A proline sits in the middle of the binding site on this target, a GCN5-related N-acetyltransferase from the Terrabacteria group. Its ring lies on a strand, where a tryptophan, a threonine and a methionine from a 112-residue nanobody gather around it. None of the nanobodies here has been made or assayed, so every structure and every effect on binding is a prediction.

The target sequence, which may be one domain of the protein: MEHLTLRPASLSDASAIARLMEQLGYPTETQEMEERLTGLLSQSDYQTLVAERNRRIVGMIGLHVGHSYEKNGVYGQIVALVVEQAHQGQHIGSSLVAEGERWLKTRGVQIIIVNSGMHRQAAHRFYEHLGYQATGIRLVKTFA

The starting nanobody: EVQLVESGGGLVQAGGSLRLSCVASGIDIANKQLAWYRQPPGNERDWVATIKGKDGMYADSVKGRFTVSRDNAKNTLYLQMNSLEPEDTATYYCWDSLRQIWGQGTLVTVSS

Folding the sequences together gives this model.
């Protein structure tokens, strides 16, 4: 297999990340992703990593460091994780999570929360194999 | 206008060290995400290292040998390269990930 490179995203990755968002169920034009990335890349408490193989972006992970009310310090979030469908089952997702966890640990994070959809059984099994536990449900309210 | 200017390249023997500099003008680099890329002769540019805040991330081929850093007062990004090998021979570029701006490059040649 060609070497997998994990690196921070740049704005030039917007088209590839938009394609991954569409696969995740969020239709996204390149310009919309450029706008989102401009905000994300300028924020020190967010990190966006991409997985690259053969000069192609085949996956991404979005990370956030938040401040805890319950204890002194910070907690981490995985706010997005997607691997291109043709490249699934090749450990790309686990590699992205491992690198994301390393980054979060360097920020002092000891607890990581995954902000993934609850109805995705394959995602639950994937995270459980990585040592994550389901502890609650996600509640959403949309204002008009 | 925003410019990134690399310097510090040159000829060095294998096992040696160099420090590259990238001086920015027209932007304040404090806490920005900035990167080093390199282009080996006849090849495409490869990612080398990125700094965001104080956190550096490195390509596998350079981990443990290269260190990225910045001096906000001098508006300068650095790449400290130790234990250089002939495979590190390349033109090195600094890169502003958000503004998508490249510098002109500085050539590093590592002789065996």
């Amino acid at each position: 297999m060609e070497h997998l490179t994990l690196r921070p995203a740049s704005l030039s990755d917007a088209s590839a990340i938009a394609r991954l968002m569409e696969q995740l169920g969020y239709p996204t034009e390149t310009q919309e992703m450029e706008e989102r990335l401009t905000g994300l890349l300028s924020q020190s408490d967010y990190q966006t990593l991409v997985a690259e193989r053969n000069r192609r972006i085949v996956g991404m992970i979005g990370l956030h460091v938040g401040h805890s009310y319950e204890k002194n310090g910070v907690y981490g979030q995985i706010v997005a994780l997607v691997v291109e469908q043709a490249h699934q089952g090749q450990h790309i997702g686990s590699s992205l999570v491992a690198e994301g966890e390393r980054w979060l640990k360097t920020r002092g994070v000891q607890i990581i929360i995954v902000n993934s959809g609850m109805h995705r059984q394959a995602a639950h099994r994937f995270y459980e194999h990585l040592g994550y536990q389901a502890t609650g449900i996600r509640l959403v309210k949309t204002f008009a | 206008e925003v410019q990134l200017v690399e310097s510090g390249g040159g000829l060095v023997q294998a096992g040696g060290s160099l420090r590259l500099s990238c001086v920015a003008s027209g932007i304040d680099i404090a806490n920005k995400q900035l990167a080093w890329y390199r282009q080996p002769p006849g090849n495409e540019r490869d990612w080398v290292a990125t700094i965001k805040g104080k956190d550096g991330m490195y390509a596998d081929s350079v981990k443990g040998r290269f260190t990225v850093s910045r001096d906000n007062a001098k508006n300068t990004l650095y790449l400290q390269m130790n234990s250089l090998e002939p495979e590190d021979t390349a033109t090195y570029y600094c890169w502003d990930s958000l503004r998508q701006i490249w510098g002109q490059g500085t050539l590093v040649t590592v002789s065996s």

Residues are numbered sequentially along each chain, not by an antibody scheme. Each mutant is built on the running best, initially the starting nanobody, and compared with it.

## Position 55

What happens on changing the binder's aspartate 55 to asparagine? The aspartate, in CDR2, forms a salt bridge with the target's Arg107.

Predicted affinity stays about level, and the mutation is not kept. Asn55 hydrogen-bonds to the target's Thr106 instead, so either that bond compensates or the salt bridge is worth little.

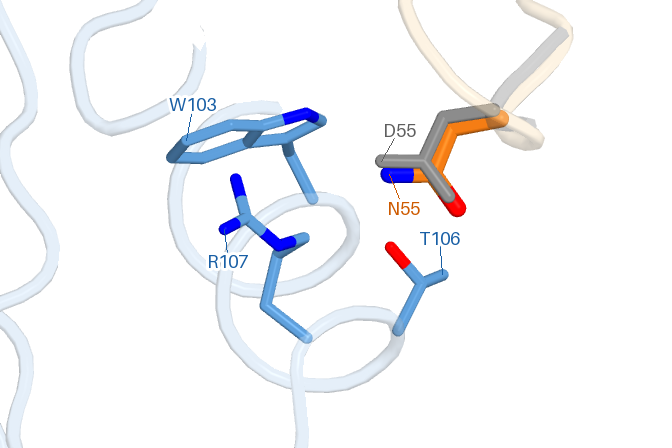
Aspartate 55 to asparagine, with the old side chain in gray, the new one in orange, and the target's Trp103, Thr106 and Arg107 in blue. Here and below, any dashes link polar atoms that lie close in one sampled model; only those that persist from model to model count as bonds in the text.

## Position 52

How does the binder respond to lysine 52 to serine? This CDR2 lysine hydrogen-bonds to the target's backbone at Leu41, Gln43 and Tyr46.

The mutation is predicted to diminish binding, so lysine stays. Ser52 only grazes the target's Gln47, and is probably too short to reach the carbonyls that accept bonds from a lysine's amino group.

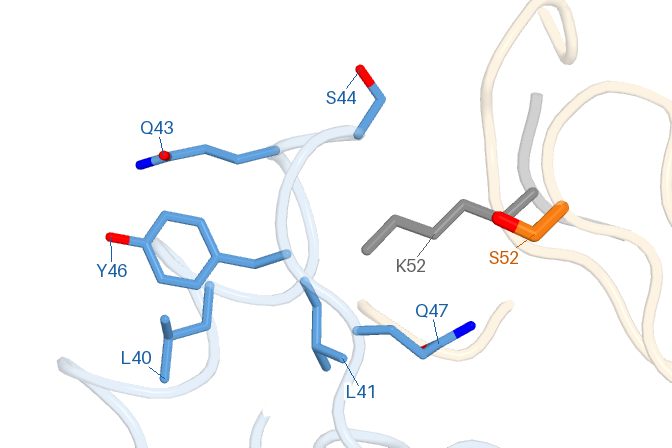
Lysine 52 to serine, near the target's Leu41, Gln43, Tyr46 and Gln47.

## Position 57

What about methionine 57 to threonine, also in CDR2? The methionine rests against the target's Leu6, Arg7, Pro8, Leu49 and Glu99.

Predicted affinity falls, and the mutant is dropped. Thr57 touches only Pro8, the central proline, which suggests that a short, branched side chain leaves too much of this largely nonpolar patch uncovered.

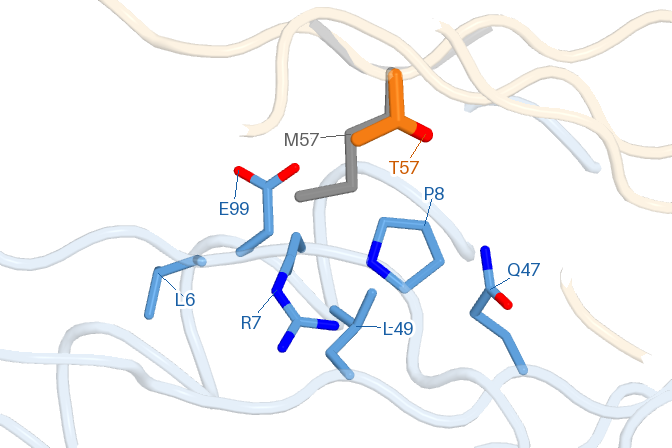
Methionine 57 to threonine, with the target's Leu6, Arg7, Pro8, Leu49 and Glu99.

## Position 97

In CDR3, what does serine 97 to aspartate do? The serine lies against the target's Ser10 and shares a backbone-to-backbone hydrogen bond with its Leu11.

This mutation is predicted to boost binding, and Asp97 joins the running best. It makes the same contacts as the serine, so the contacts alone do not explain the gain.

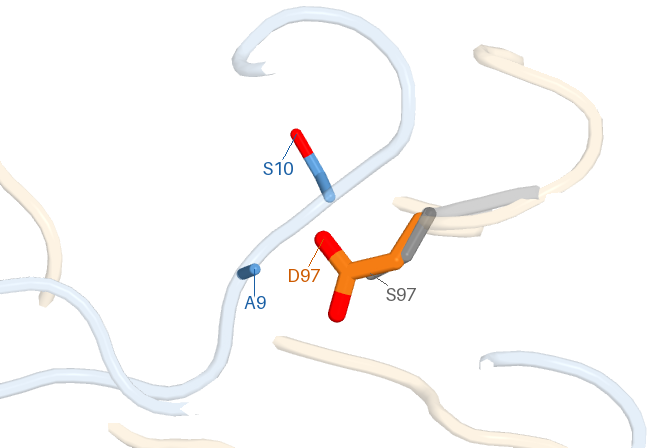
Serine 97 to aspartate, beside the target's Ala9 and Ser10.

## Positions 56 and 57

What comes of pairing glycine 56 to threonine with methionine 57 to phenylalanine? The glycine has no lasting contact with the target, while the methionine covers the patch around Pro8.

Predicted affinity rises, and both mutations are carried forward. Thr56 makes a backbone hydrogen bond to the target's Arg102. Phe57 keeps the target's Pro8 and Leu49 but trades Leu6, Arg7 and Glu99 for Gln47 and Trp103. The binder's Lys52 also recovers its starting bond to the backbone of the target's Leu41.

An aromatic ring plausibly suits a surface lined by proline, leucine and tryptophan, and replacing glycine may steady the loop. Because the mutations arrive together, neither can claim the credit.

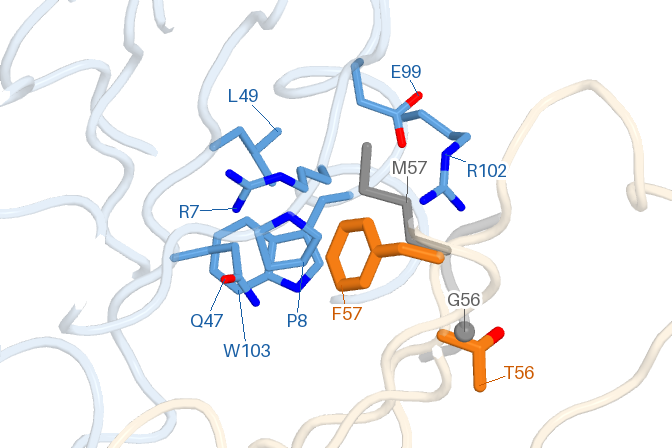
Glycine 56 to threonine and methionine 57 to phenylalanine, with the target's Pro8, Gln47, Leu49, Arg102 and Trp103.

## Positions 57 and 97

With Thr56 in place, what is the effect of phenylalanine 57 to methionine plus aspartate 97 to serine? The ring contacts the target's Pro8, Gln47, Leu49 and Trp103, and the aspartate meets its Ser10 and Leu11.

Together the reversions are predicted to diminish binding, and neither is kept. Met57 and Ser97 resume their original contacts, and the binder's Trp95 now leans on the target's Ser10. Thr56 apparently cannot sustain the gains alone, though the loss cannot be divided between the two positions.

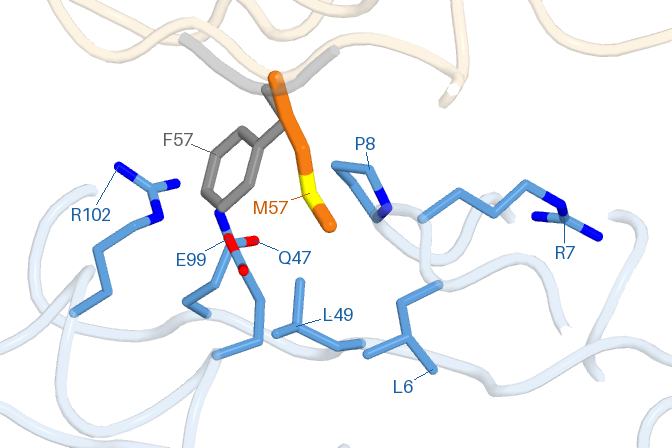
Phenylalanine 57 to methionine, among the target's Leu6, Arg7, Pro8, Gln47, Leu49 and Glu99.

## Positions 55 and 100

How do aspartate 55 to glutamine and glutamine 100 to tyrosine fare together? In the running best, Asp55 pairs with the target's Arg107 and both touches and hydrogen-bonds to its Trp103. Gln100, in CDR3, lies against the target's Leu11 and Ser12 and bonds to the Ser12 backbone.

Predicted affinity falls sharply, and the mutant is discarded. No reliable bound arrangement emerges, so there are no new contacts to read. A bulky tyrosine may fit poorly beside Ser12, but the mutation at 55 could also be responsible.

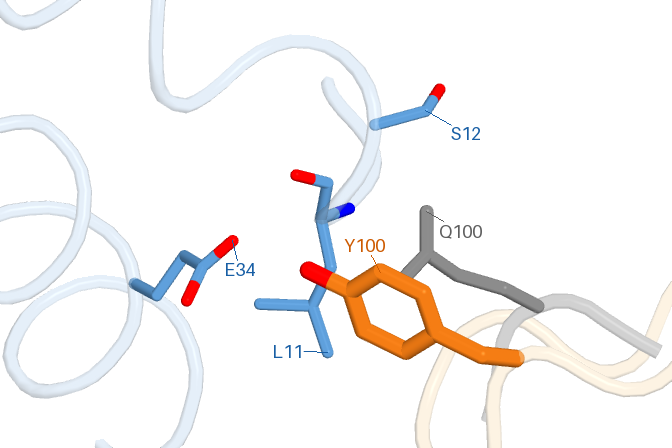
Glutamine 100 to tyrosine, with the target's Leu11, Ser12 and Glu34.

## Positions 56 and 97

What follows from threonine 56 to glutamine with aspartate 97 to phenylalanine? The threonine bonds through its backbone to the target's Arg102, and the aspartate sits at the target's Ser10 and Leu11.

The pair is predicted to diminish binding greatly, leaving the running best unchanged. The nanobody cannot be placed on the target with any certainty. One guess is that a large ring crowds the close backbone pairing at 97, although Gln56 may share the blame.

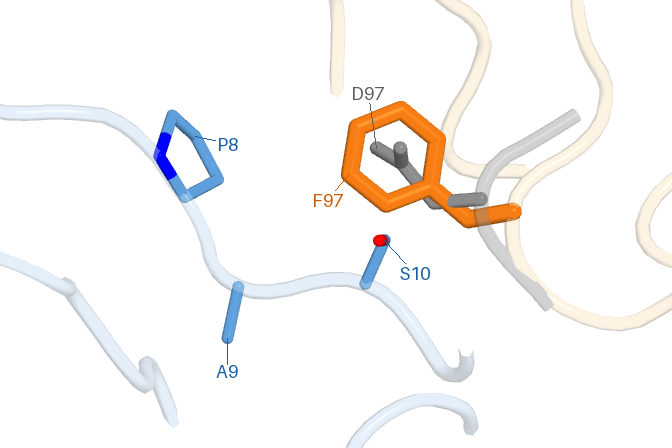
Aspartate 97 to phenylalanine, near the target's Pro8, Ala9 and Ser10.

## Position 33

What does the binder make of glutamine 33 to asparagine? This CDR1 glutamine hydrogen-bonds to the backbone of the target's Ala9.

Predicted affinity falls steeply, so glutamine remains. Asn33 bonds to the backbone of the target's Leu41 instead, and other contacts shift. The binder's Lys52 loses its bond to Leu41, while its Asp55 and Phe57 stop packing against the target's Trp103 and Leu49, respectively. The binder's Asp97 gains packing and a hydrogen bond at the target's Leu11, evidently too little to compensate. An amide shorter by one carbon seems to find a different partner and unsettle CDR2.

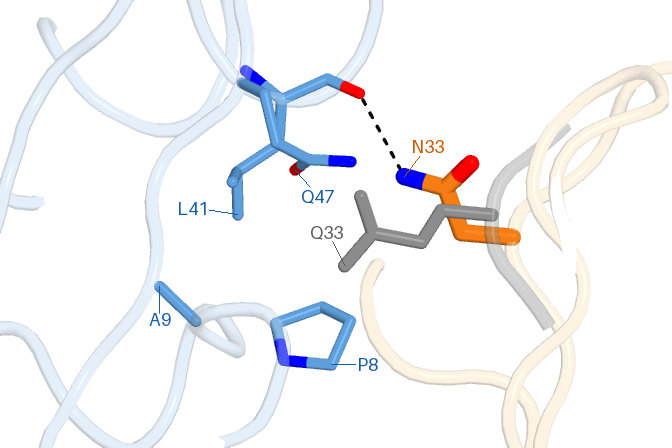
Glutamine 33 to asparagine, with the target's Pro8, Ala9, Leu41 and Gln47.

## Position 98

What happens with leucine 98 to isoleucine? The CDR3 leucine nestles against Thr38 and Leu41 on a target helix.

Predicted binding is essentially unchanged, and leucine is retained. Ile98 keeps Leu41 but leaves Thr38, and the binder's Gln100 loses its bond to the target's Ser12. The spot appears to tolerate either nonpolar shape.

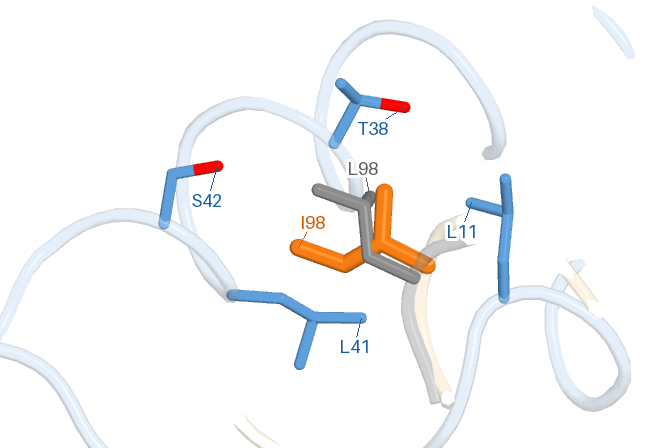
Leucine 98 to isoleucine, beside the target's Leu11, Thr38, Leu41 and Ser42.

## Positions 57 and 98

And if phenylalanine 57 to arginine accompanies leucine 98 to isoleucine? The phenylalanine occupies the patch between the target's Pro8 and Trp103, and the leucine touches its Thr38 and Leu41.

This combination is predicted to diminish binding severely and is set aside. It yields no trustworthy model of the complex. Since Ile98 alone makes little difference, the arginine is the likely cause, perhaps because it brings a charge to a largely nonpolar surface near the target's Arg102.

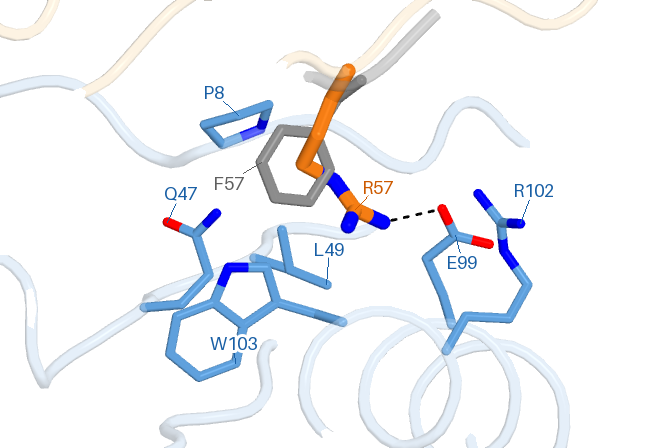
Phenylalanine 57 to arginine, with the target's Pro8, Leu49, Glu99, Arg102 and Trp103.

## Positions 34 and 55

Where do leucine 34 to isoleucine and aspartate 55 to serine lead? Leu34, in CDR1, makes no consistent contact with the target, whereas Asp55 engages the target's Trp103 and Arg107.

Predicted affinity rises, and both mutations enter the running best. Ile34 also stays off the target. Ser55 keeps a hydrogen bond to Trp103 but gives up the packing and the salt bridge, which the asparagine mutant already suggests is dispensable. The contacts do not account for the gain, which could come from a smaller residue at 55, altered packing within the nanobody at 34, or both.

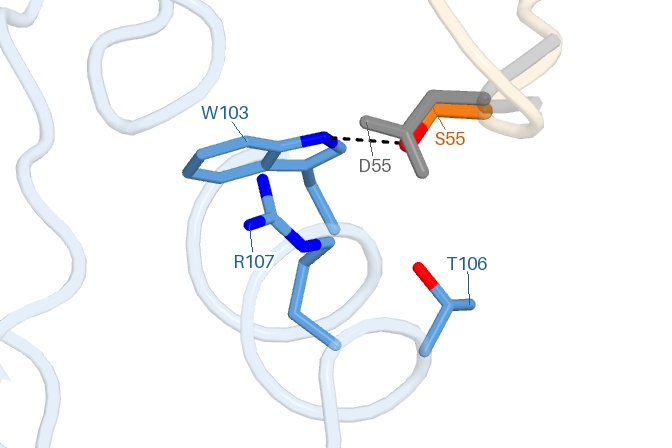
Aspartate 55 to serine, near the target's Trp103, Thr106 and Arg107.

## Positions 57 and 97 in a new setting

How do phenylalanine 57 to methionine and aspartate 97 to serine behave alongside Ile34 and Ser55? Phe57 still spans the target's Pro8 and Trp103, and Asp97 now adds a backbone hydrogen bond to the target's Ser10 to its earlier contacts.

This time predicted affinity falls a long way, so Phe57 and Asp97 stay. Met57 returns to its old partners, and Ser97 lacks the added bond. The binder's Trp47 also loses touch with the target's Leu6, and its Thr56 no longer bonds to the target's Arg102. One or both of the replaced residues may help hold other parts of the interface in position.

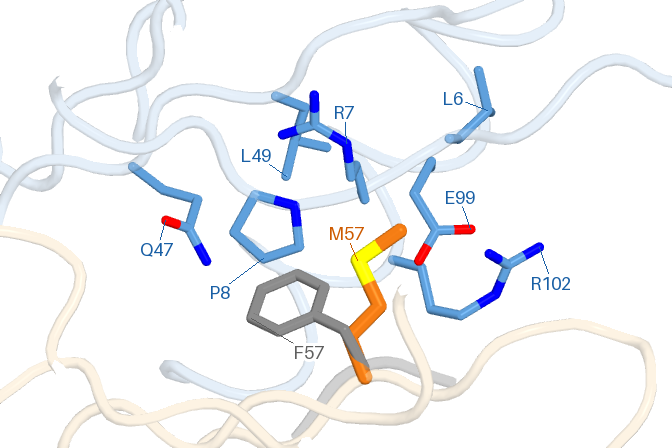
Phenylalanine 57 to methionine, with the target's Leu6, Pro8, Gln47, Leu49 and Arg102.

## Positions 50 and 97

What is the result of threonine 50 to aspartate plus aspartate 97 to tyrosine? The CDR2 threonine rests on the target's Pro8, and Asp97 lies along the target's Ser10 and Leu11.

The mutations are predicted to diminish binding drastically and are not adopted. The modelled complex is too uncertain to supply contacts. A charge against the proline ring could be costly, as could an aromatic group at 97, and this mutant cannot separate the two.

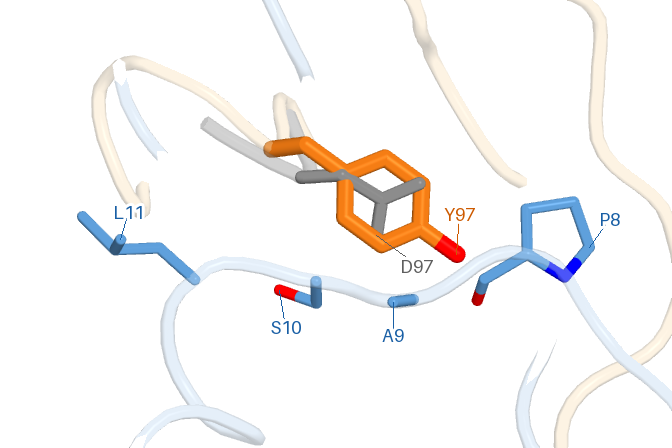
Aspartate 97 to tyrosine, overlaid on the earlier design's pose, with the target's Pro8, Ala9, Ser10 and Leu11.

## Positions 34 and 100

What do isoleucine 34 to methionine and glutamine 100 to isoleucine bring? Ile34 has no regular partner on the target, while Gln100 touches the target's Leu11 and bonds to its Ser12 backbone.

Predicted affinity falls heavily, and the running best stands. Neither new residue holds a contact with the target. Losing the glutamine's grip is a plausible cause, though the Ile98 mutant sheds the Ser12 bond at little cost. The Leu11 contact may matter more, or Met34 may disturb the nanobody from within.

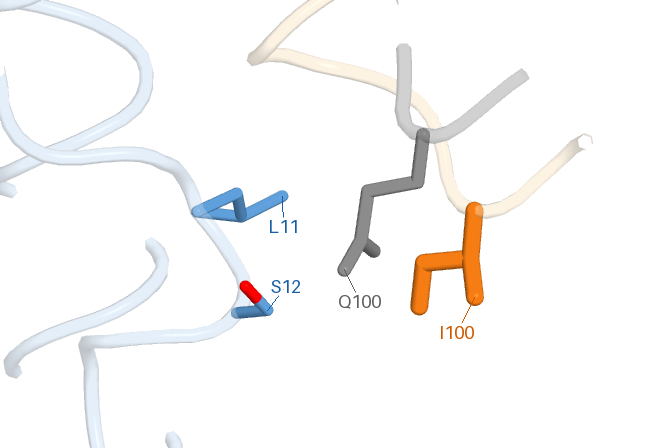
Glutamine 100 to isoleucine, beside the target's Leu11 and Ser12.

## What the target wants

The best design overall carries Ile34, Ser55, Thr56, Phe57 and Asp97. Its predicted binding is far better than that of the starting nanobody, and its interface is modelled with confidence.

Its sequence: EVQLVESGGGLVQAGGSLRLSCVASGIDIANKQIAWYRQPPGNERDWVATIKGKSTFYADSVKGRFTVSRDNAKNTLYLQMNSLEPEDTATYYCWDDLRQIWGQGTLVTVSS

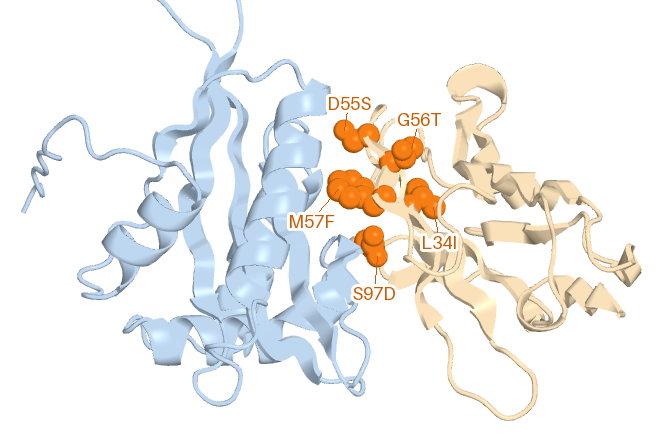
The whole final complex, with the target in pale blue, the binder in pale orange, and side chains that differ from the start as orange spheres.

The predictions favor a binder that covers the target's Pro8 with uncharged side chains: Trp47, Thr50 and a phenylalanine at 57 that also reaches the target's Leu49 and Trp103. Around this center they favor polar side chains long enough to reach the target's backbone, namely Gln33 and Lys52 and, less certainly, Gln100. Aspartate is preferred at binder position 97, and either leucine or isoleucine serves at 98. Ile34, Ser55 and Thr56 are supported only as members of pairs, and position 55 seems to need no charge. The binder's framework residues Glu44, Arg45 and Asp46 hold the target's Arg55, but no mutant probes them.

The predictions argue against shortening the binder's side chains at 33 and 52, and against threonine or arginine at 57. Aromatic residues at 97, aspartate at 50, and tyrosine or isoleucine at 100 also look worth avoiding, although each appears only alongside another mutation.